# Antibody Fv designs against the RING-H2 finger protein ATL48

Target, ATL48 from Acorus gramineus: MENGLSNMELERISVSFFSCESTMTTTMMEDLECAICLENMEIGDQYRVLPICGHWFHDHCIVTWLTKSRTCPLCRASAVAIAIDDIV

Starting Fv: VH: QVQLQQSGPEDVKPGASVKISCKASGYSITKGLILYNWVKQSPGKGLEWLAHIWPAGNTRYNPSLKSRATLTVDKSSSTVYLELRSLTSEDSSVYYCARTDLWSDPQAMDYWGQGTTVTVSS VL: DIVMTQTPSSLPVSLGDQASISCRSSQSLLNEDGDNDLEWYLQKPGQSPKLLIYKASNRFSGVPDRFSGSGSGTDFTLKISRVEAEDLGIYYCFQSLSGPFTFGAGTKLELK

The two are predicted to dock like this:
């Protein structure tokens, strides 16, 4: 029995690369530490932004968490957005 | 042994601020997905969850605090702080810190500090 | 806010009795991982609260097997099969599903 996200569900959460463009906002620059590992984001790091709550983490960190849980480790919001097809 | 040691009793005047500490020992504050909760208990009353903080500094506050509280963490000393401002007699309570390890069961407040009594008196 | 309603507020017992405490939530506590985010705490006189039950039905380490939790969704029960003197105190249910997290008002287990 698996409690976390399936591979298909994980693929719905885009992977991004941390870059100079992603560091241009002052708010994002001030909070560059991944809450799971407590390490700063570095240029070239992969990260994901959870679709409902908008919290972000290193790709490896959040993927490891999501093998065990379907929710954000910071706020417990669903890590999976409801697709329009799922509503109908 | 996991222990949470809180600072001692506070006797203060209305309108003042207080800063309560909660020092963790027996584990690293930076291990796992551990967050720290603050819980209030007024004399003769039940428990009220106030807030929690992650070691990275992320926080969530009960709106009942009306922005009068600030949680901080000092990772180097493994200490979490609760600052309460603009105190009134309704803030006279015992304040507990408690940890939650989100990575593994129980994923609940499994270790509690001894409590810090705050008395607000004119 | 999720409202947690505990009944009864006071539960007088004799030692050796079975005790049963109800906790109802205003919303389902079932999370997307299939767990109920419902916990039970005991606070003995002069002590900090202590975790008894997590995820509605799991006993925390060191909790005697005379304690059992049950229920799902909005309706939860804590049972003590044979009350001992060390079990006296105030029992709180707590939801950790949605912030602000909330306790029930407590149930005082006391001798008749």
């Amino acid at each position: 029995m698996e409690n976390g996200l399936s591979n298909m569900e994980l693929e719905r959460i885009s992977v991004s690369f941390f870059s100079c463009e992603s560091t241009m906002t002052t708010t994002m620059m001030e909070d560059l530490e991944c809450a799971i590992c407590l390490e700063n984001m570095e240029i070239g790091d992969q990260y994901r932004v959870l679709p409902i709550c908008g919290h972000w983490f290193h790709d490896h960190c959040i993927v490891t968490w999501l093998t065990k849980s379907r929710t954000c480790p910071l706020c417990r919001a669903s890590a999976v957005a409801i697709a329009i097809d799922d509503i109908v | 042994q996991v222990q949470l040691q809180q600072s001692g009793p506070e006797d203060v005047k209305p309108g003042a601020s207080v800063k309560i500490s909660c020092k963790a020992s027996g584990y690293s504050i930076t291990k796992g997905l551990i967050l720290y909760n603050w819980v209030k208990q007024s004399p003769g009353k039940g428990l009220e969850w106030l807030a929690h903080i992650w070691p990275a500094g992320n926080t969530r506050y009960n709106p009942s605090l009306k922005s009068r509280a600030t949680l901080t963490v000092d990772k180097s000393s493994s200490t979490v702080y609760l600052e309460l401002r603009s105190l009134t007699s309704e803030d006279s309570s015992v304040y507990y810190c408690a940890r939650t390890d989100l990575w593994s069961d129980p994923q609940a407040m499994d270790y509690w500090g001894q409590g810090t009594t705050v008395t607000v008196s004119s | 806010d999720i409202v947690m309603t505990q009944t009864p507020s006071s539960l007088p017992v004799s030692l050796g009795d079975q005790a049963s405490i109800s906790c109802r939530s205003s919303q389902s506590l079932l999370n997307e991982d299939g767990d109920n985010d419902l916990e039970w705490y005991l606070q003995k006189p002069g002590q900090s609260p202590k975790l008894l039950i997590y995820k509605a039905s799991n006993r925390f380490s060191g909790v005697p097997d005379r304690f059992s939790g049950s229920g799902s969704g909005t309706d939860f029960t804590l049972k003590i099969s044979r009350v001992e003197a060390e079990d006296l105190g105030i029992y709180y249910c707590f939801q950790s599903l949605s912030g602000p997290f909330t306790f029930g008002a407590g149930t005082k287990l006391e001798l008749k």

The site consists of target loops around I36–L38 and S69–S78, plus helical T64, W65 and K68. The heavy chain covers a hydrophobic patch formed by target I36, W65, P73 and L74, while the light chain meets polar S69, R70 and S78. Numbering is sequential along each chain. All structures and binding effects here are model predictions, not experimental findings.

## Heavy-chain R60->I; light-chain D33->N, L97->Y, G99->F

Together, these mutations are expected to help, and they give the new working design. Light-chain N33 (CDR-L1) keeps the aspartate's hydrogen bonds to target S69 and R70, and its backbone adds one to target N3.

CDR-L3 closes around target R76: F99 packs where glycine made no steady contact, F101 joins it, and the backbones of S96 and Y97 form hydrogen bonds. Aromatic rings generally suit arginine's flat, charged group. Heavy-chain I60 (CDR-H2), like the arginine it replaces, only grazes target L74. No single mutation can take the credit.

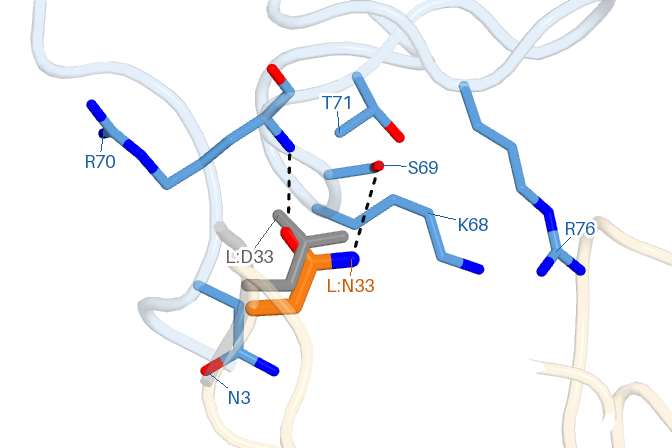
Light-chain D33->N near target N3, S69 and R70, with the old side chain gray, the new one orange and target residues blue. These views use one predicted model apiece and draw its polar contacts as dashes; the text follows the consensus of the predictions, so the two can differ.

## Heavy-chain L33->V, L102->F; light-chain D35->L, F99->L

Predicted affinity decreases sharply, and the complex cannot be modelled reliably. In the working design, heavy-chain L33 (CDR-H1) rests on target I36, W65 and P73, and L102 (CDR-H3) on W65. Light-chain F99 covers target R76, while D35 brushes N3. Reshaping both leucines and removing the ring may disturb two patches at once.

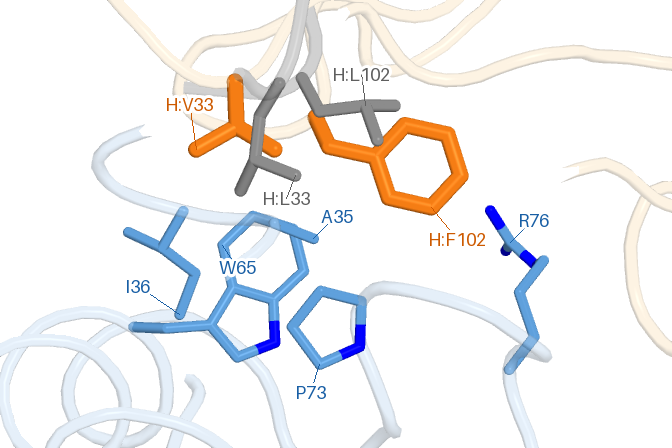
Heavy-chain L33->V and L102->F near target I36, W65 and P73.

## Heavy-chain T30->R, G32->D, W54->R; light-chain Y97->S

The calculation strongly disfavors this design and finds no dependable pose. Heavy-chain T30 and G32 (CDR-H1) lie along target I36–L38, with G32 bonded backbone to backbone with I36. Heavy-chain W54 (CDR-H2) covers target L74, and the light-chain Y97 backbone bonds to R76. Placing three charges by largely nonpolar surface is a plausible cause.

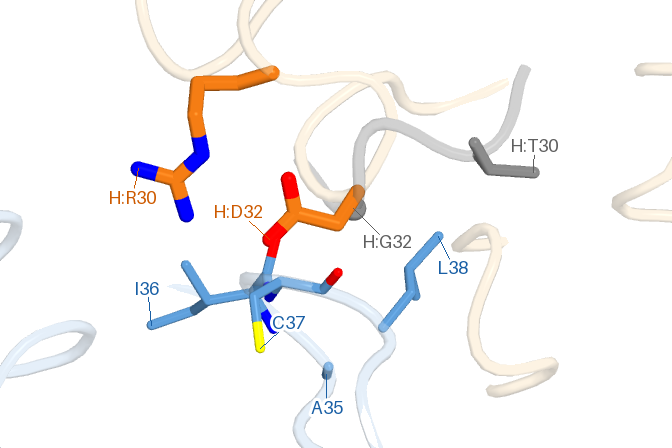
Heavy-chain G32->D and T30->R, laid onto the earlier pose, near target I36, C37 and L38.

## Heavy-chain L102->I

L102->I is inferior by the score. Isoleucine still packs on target W65, but heavy-chain L33 loses target P73, and light-chain E32 loses T71 and its hydrogen bond to S78. Branching closer to the backbone may shift how the whole Fv sits.

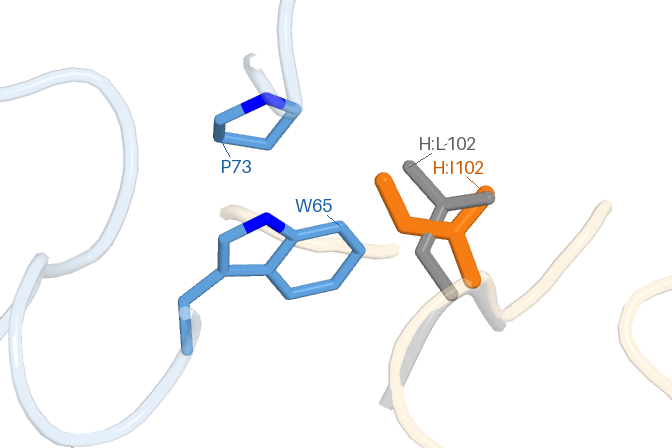
Heavy-chain L102->I beside target W65 and P73.

## Heavy-chain N58->L; light-chain E32->S

This pair is expected to hurt badly, leaving the binding mode uncertain. Heavy-chain N58 (CDR-H2) normally lies against target L74. Light-chain E32 (CDR-L1) spans target R70 and T71 and hydrogen-bonds to S78. Serine lacks that reach and the charge that complements arginine, although the leucine could also be responsible.

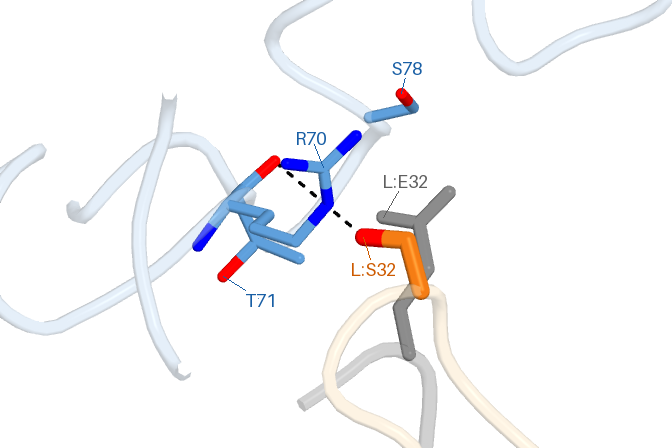
Light-chain E32->S near target R70, T71 and S78.

## Heavy-chain G32->L

With G32->L alone, predicted affinity falls steeply and no convincing pose remains. Glycine brings the CDR-H1 backbone close enough to bond with that of target I36. A side chain probably obstructs this approach, which would also fit the earlier design containing aspartate here.

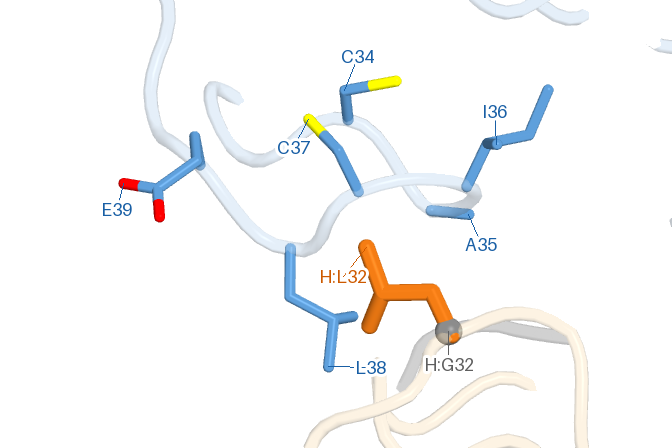
Heavy-chain G32->L, laid onto the earlier pose, near target A35, I36 and C37.

## Light-chain L30->Y, S96->I

The calculation favors this pair, which carries into the working design. Neither leucine nor tyrosine at position 30 (CDR-L1) touches the target steadily, and I96 makes the same backbone hydrogen bond to target R76 as serine. The contacts do not explain the gain.

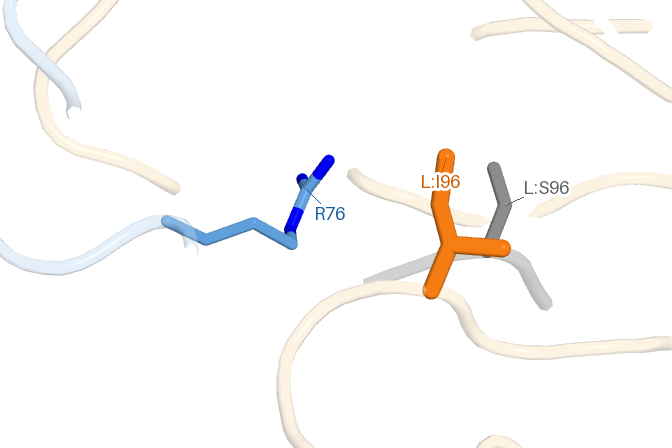
Light-chain S96->I beside target R76.

## Heavy-chain I29->Y, L33->I, W103->I; light-chain N33->T

This design is far inferior by the score and has no trustworthy pose. It removes heavy-chain W103 (CDR-H3) from target T64 and W65, and reshapes L33 on the same patch. It also replaces the light-chain amide at the target's S69–R70 loop. Heavy-chain I29 (CDR-H1) only skims target L38, so the other three mutations are likelier suspects.

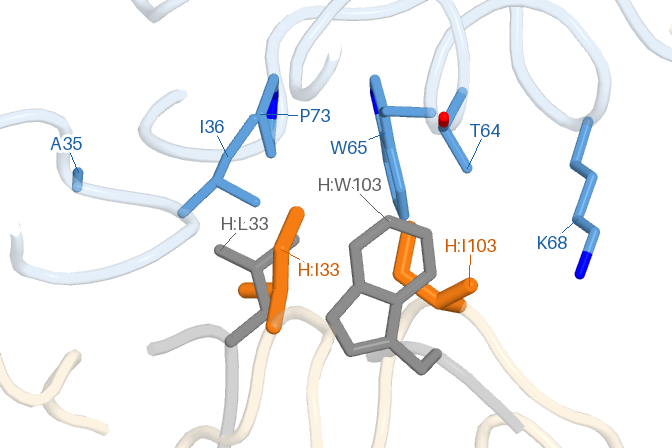
Heavy-chain L33->I and W103->I near target I36, T64, W65 and P73.

## Heavy-chain N58->G, I60->F; light-chain N33->R, F101->W

These mutations are strongly disfavored, and the model cannot place the Fv with confidence. Glycine removes the heavy-chain side chain that packs on target L74, and F60 adds bulk nearby. In the light chain, arginine replaces the hydrogen-bonding N33 with a positive charge near target R70, and tryptophan enlarges the ring at R76. Any of these could contribute.

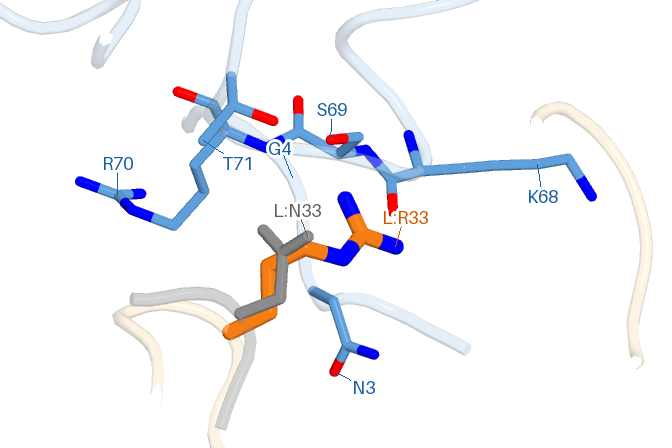
Light-chain N33->R, laid onto the earlier pose, near target K68, S69 and R70.

## Heavy-chain Q107->L

Q107->L in CDR-H3 is expected to hurt. Glutamine only brushes target W65, whereas leucine packs on R76. A nonpolar group may be a poor neighbor for that charge, so an added contact need not be a gain.

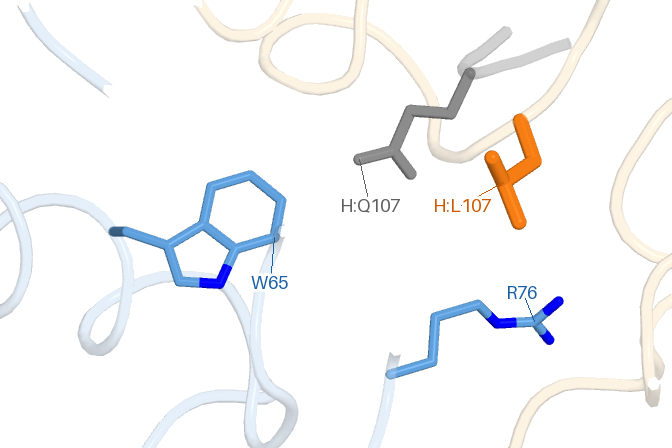
Heavy-chain Q107->L near target W65 and R76.

## Light-chain Y97->F

Y97->F leaves predicted affinity essentially unchanged, and the working design keeps tyrosine. Both rings are now marginal to target R76, suggesting that the hydroxyl contributes little.

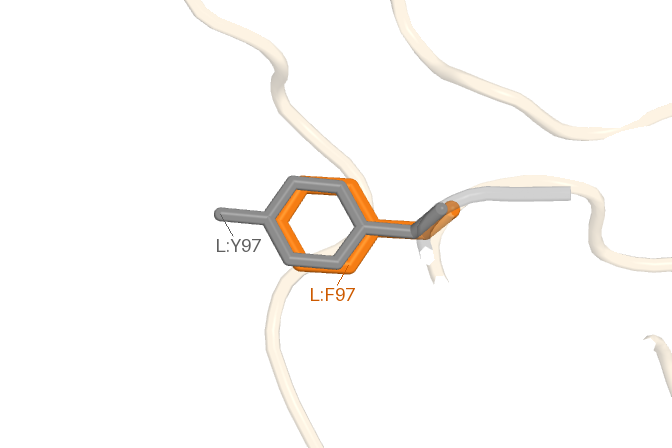
Light-chain Y97->F, with no target residue close enough to draw.

## Heavy-chain I60->F

On its own, I60->F is far inferior by the score. Isoleucine lightly touches target L74 and C75. Phenylalanine makes no steady contact, and light-chain F99 loses its packing on target R76. The ring may crowd the neighboring CDR-L3, and it could by itself account for the earlier design that included it.

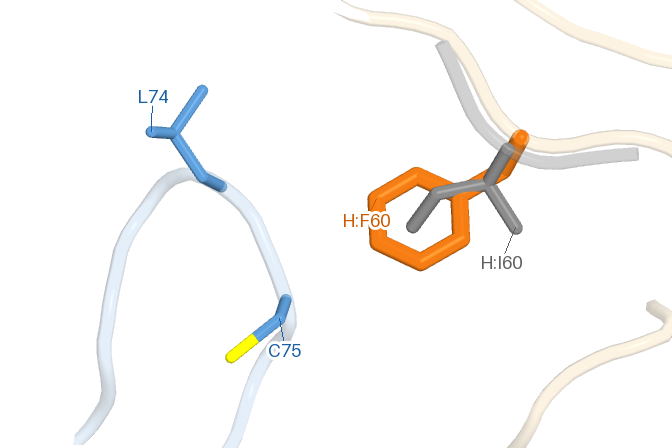
Heavy-chain I60->F near target L74 and C75.

## Heavy-chain W54->F

Predicted affinity increases with W54->F, which joins the working design. Tryptophan packs on target L74, while phenylalanine covers both P73 and L74. The smaller, wholly nonpolar ring appears to fit this pair better.

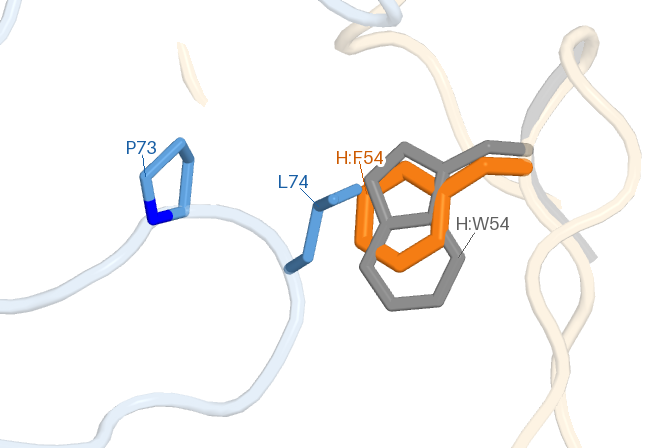
Heavy-chain W54->F against target P73 and L74.

## Light-chain I96->S

The reversion I96->S is about level by the score, so isoleucine stays. The hydrogen bond to target R76 persists because the backbone makes it. This suggests that light-chain Y30 supplied the earlier paired gain, although heavy-chain position 54 has changed since.

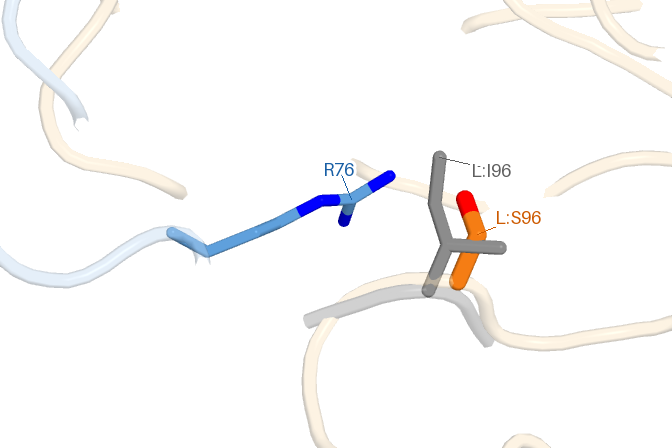
Light-chain I96->S beside target R76.

## Heavy-chain L102->V; light-chain D37->E, I96->R, F101->S

The calculation rates this design about equal to the working design, and it is not adopted. Heavy-chain V102 keeps target W65 but loses P73. Light-chain S101 gives up its packing on target R76, and E37 (CDR-L1) loses a faint contact there. Light-chain R96 keeps the backbone bond and packs on R76 despite their like charges, while N33 gains packing on target S69. Gains and losses may cancel.

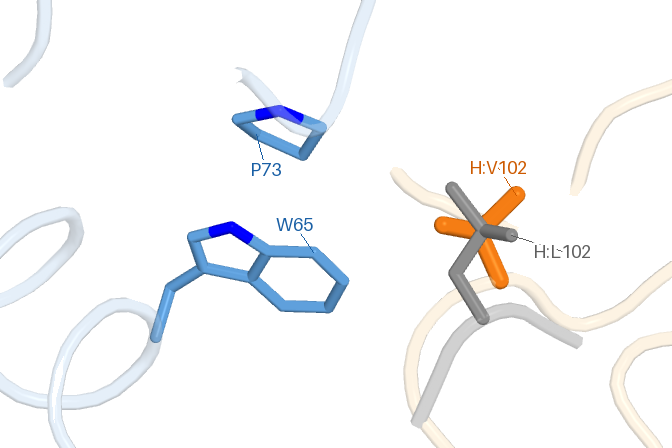
Heavy-chain L102->V near target W65 and P73.

## Heavy-chain F54->Y; light-chain N33->Q, D35->S, Y97->E

Predicted affinity decreases with this set. Heavy-chain Y54 keeps its packing and adds hydrogen bonds to the backbone of target P73 and L74. Light-chain Q33, however, merely packs on target R70, losing the bonds to N3, S69 and R70. Light-chain S35 loses a slight contact with N3, and position 97 makes no steady contact before or after. The lost bonds are a plausible cause, though not an isolated one.

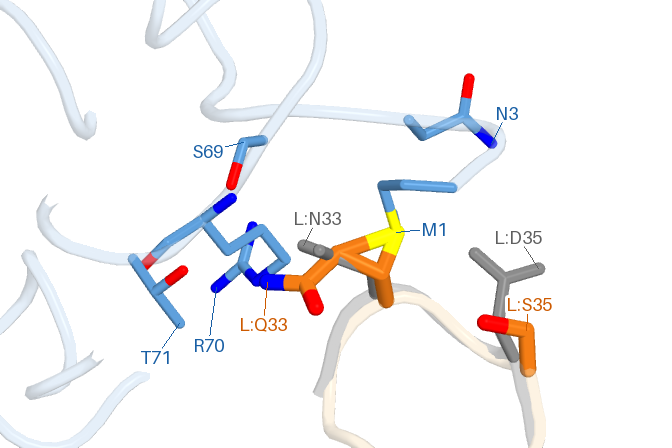
Light-chain N33->Q and D35->S near target N3, S69 and R70.

## The final design

The best design carries heavy-chain W54->F and R60->I with light-chain L30->Y, D33->N, S96->I, L97->Y and G99->F. It is far superior to the start by the score, and its interface is predicted with confidence.

Final Fv: VH: QVQLQQSGPEDVKPGASVKISCKASGYSITKGLILYNWVKQSPGKGLEWLAHIFPAGNTIYNPSLKSRATLTVDKSSSTVYLELRSLTSEDSSVYYCARTDLWSDPQAMDYWGQGTTVTVSS VL: DIVMTQTPSSLPVSLGDQASISCRSSQSLYNENGDNDLEWYLQKPGQSPKLLIYKASNRFSGVPDRFSGSGSGTDFTLKISRVEAEDLGIYYCFQIYSFPFTFGAGTKLELK

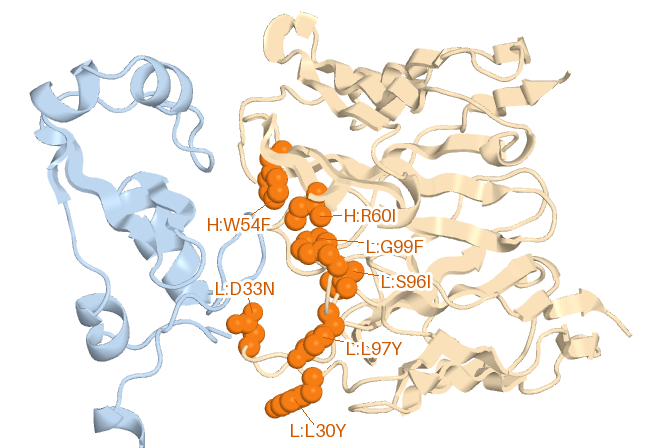
The final complex, with the target pale blue, the binder pale orange and side chains that differ from the start as orange spheres.

## What ATL48 wants from a binder

The predictions favor close nonpolar packing on target I36, W65, P73 and L74, supplied by heavy-chain L33, F54, L102 and W103. Single mutations support phenylalanine over tryptophan at 54 and leucine over isoleucine at 102. They also support glycine at heavy-chain 32, whose backbone meets target I36. Heavy-chain N58 on target L74 and the framework salt bridge from K75 to target E33 persist from the start.

On the polar side, the favored design uses acidic light-chain E32 for target R70 and S78, and the short amide of N33 for S69 and R70. Light-chain F99 and F101 flank target R76. Evidence for these side chains comes only from combined mutations, and F101 can be lost in one combination without a net predicted cost. Light-chain 96 bonds through its backbone and appears tolerant.

The predictions argue against bulk at heavy-chain 32, phenylalanine at heavy-chain 60 and leucine at heavy-chain 107. Less directly, they disfavor new charges beside the hydrophobic patch and replacements that break the hydrogen bonds of light-chain N33.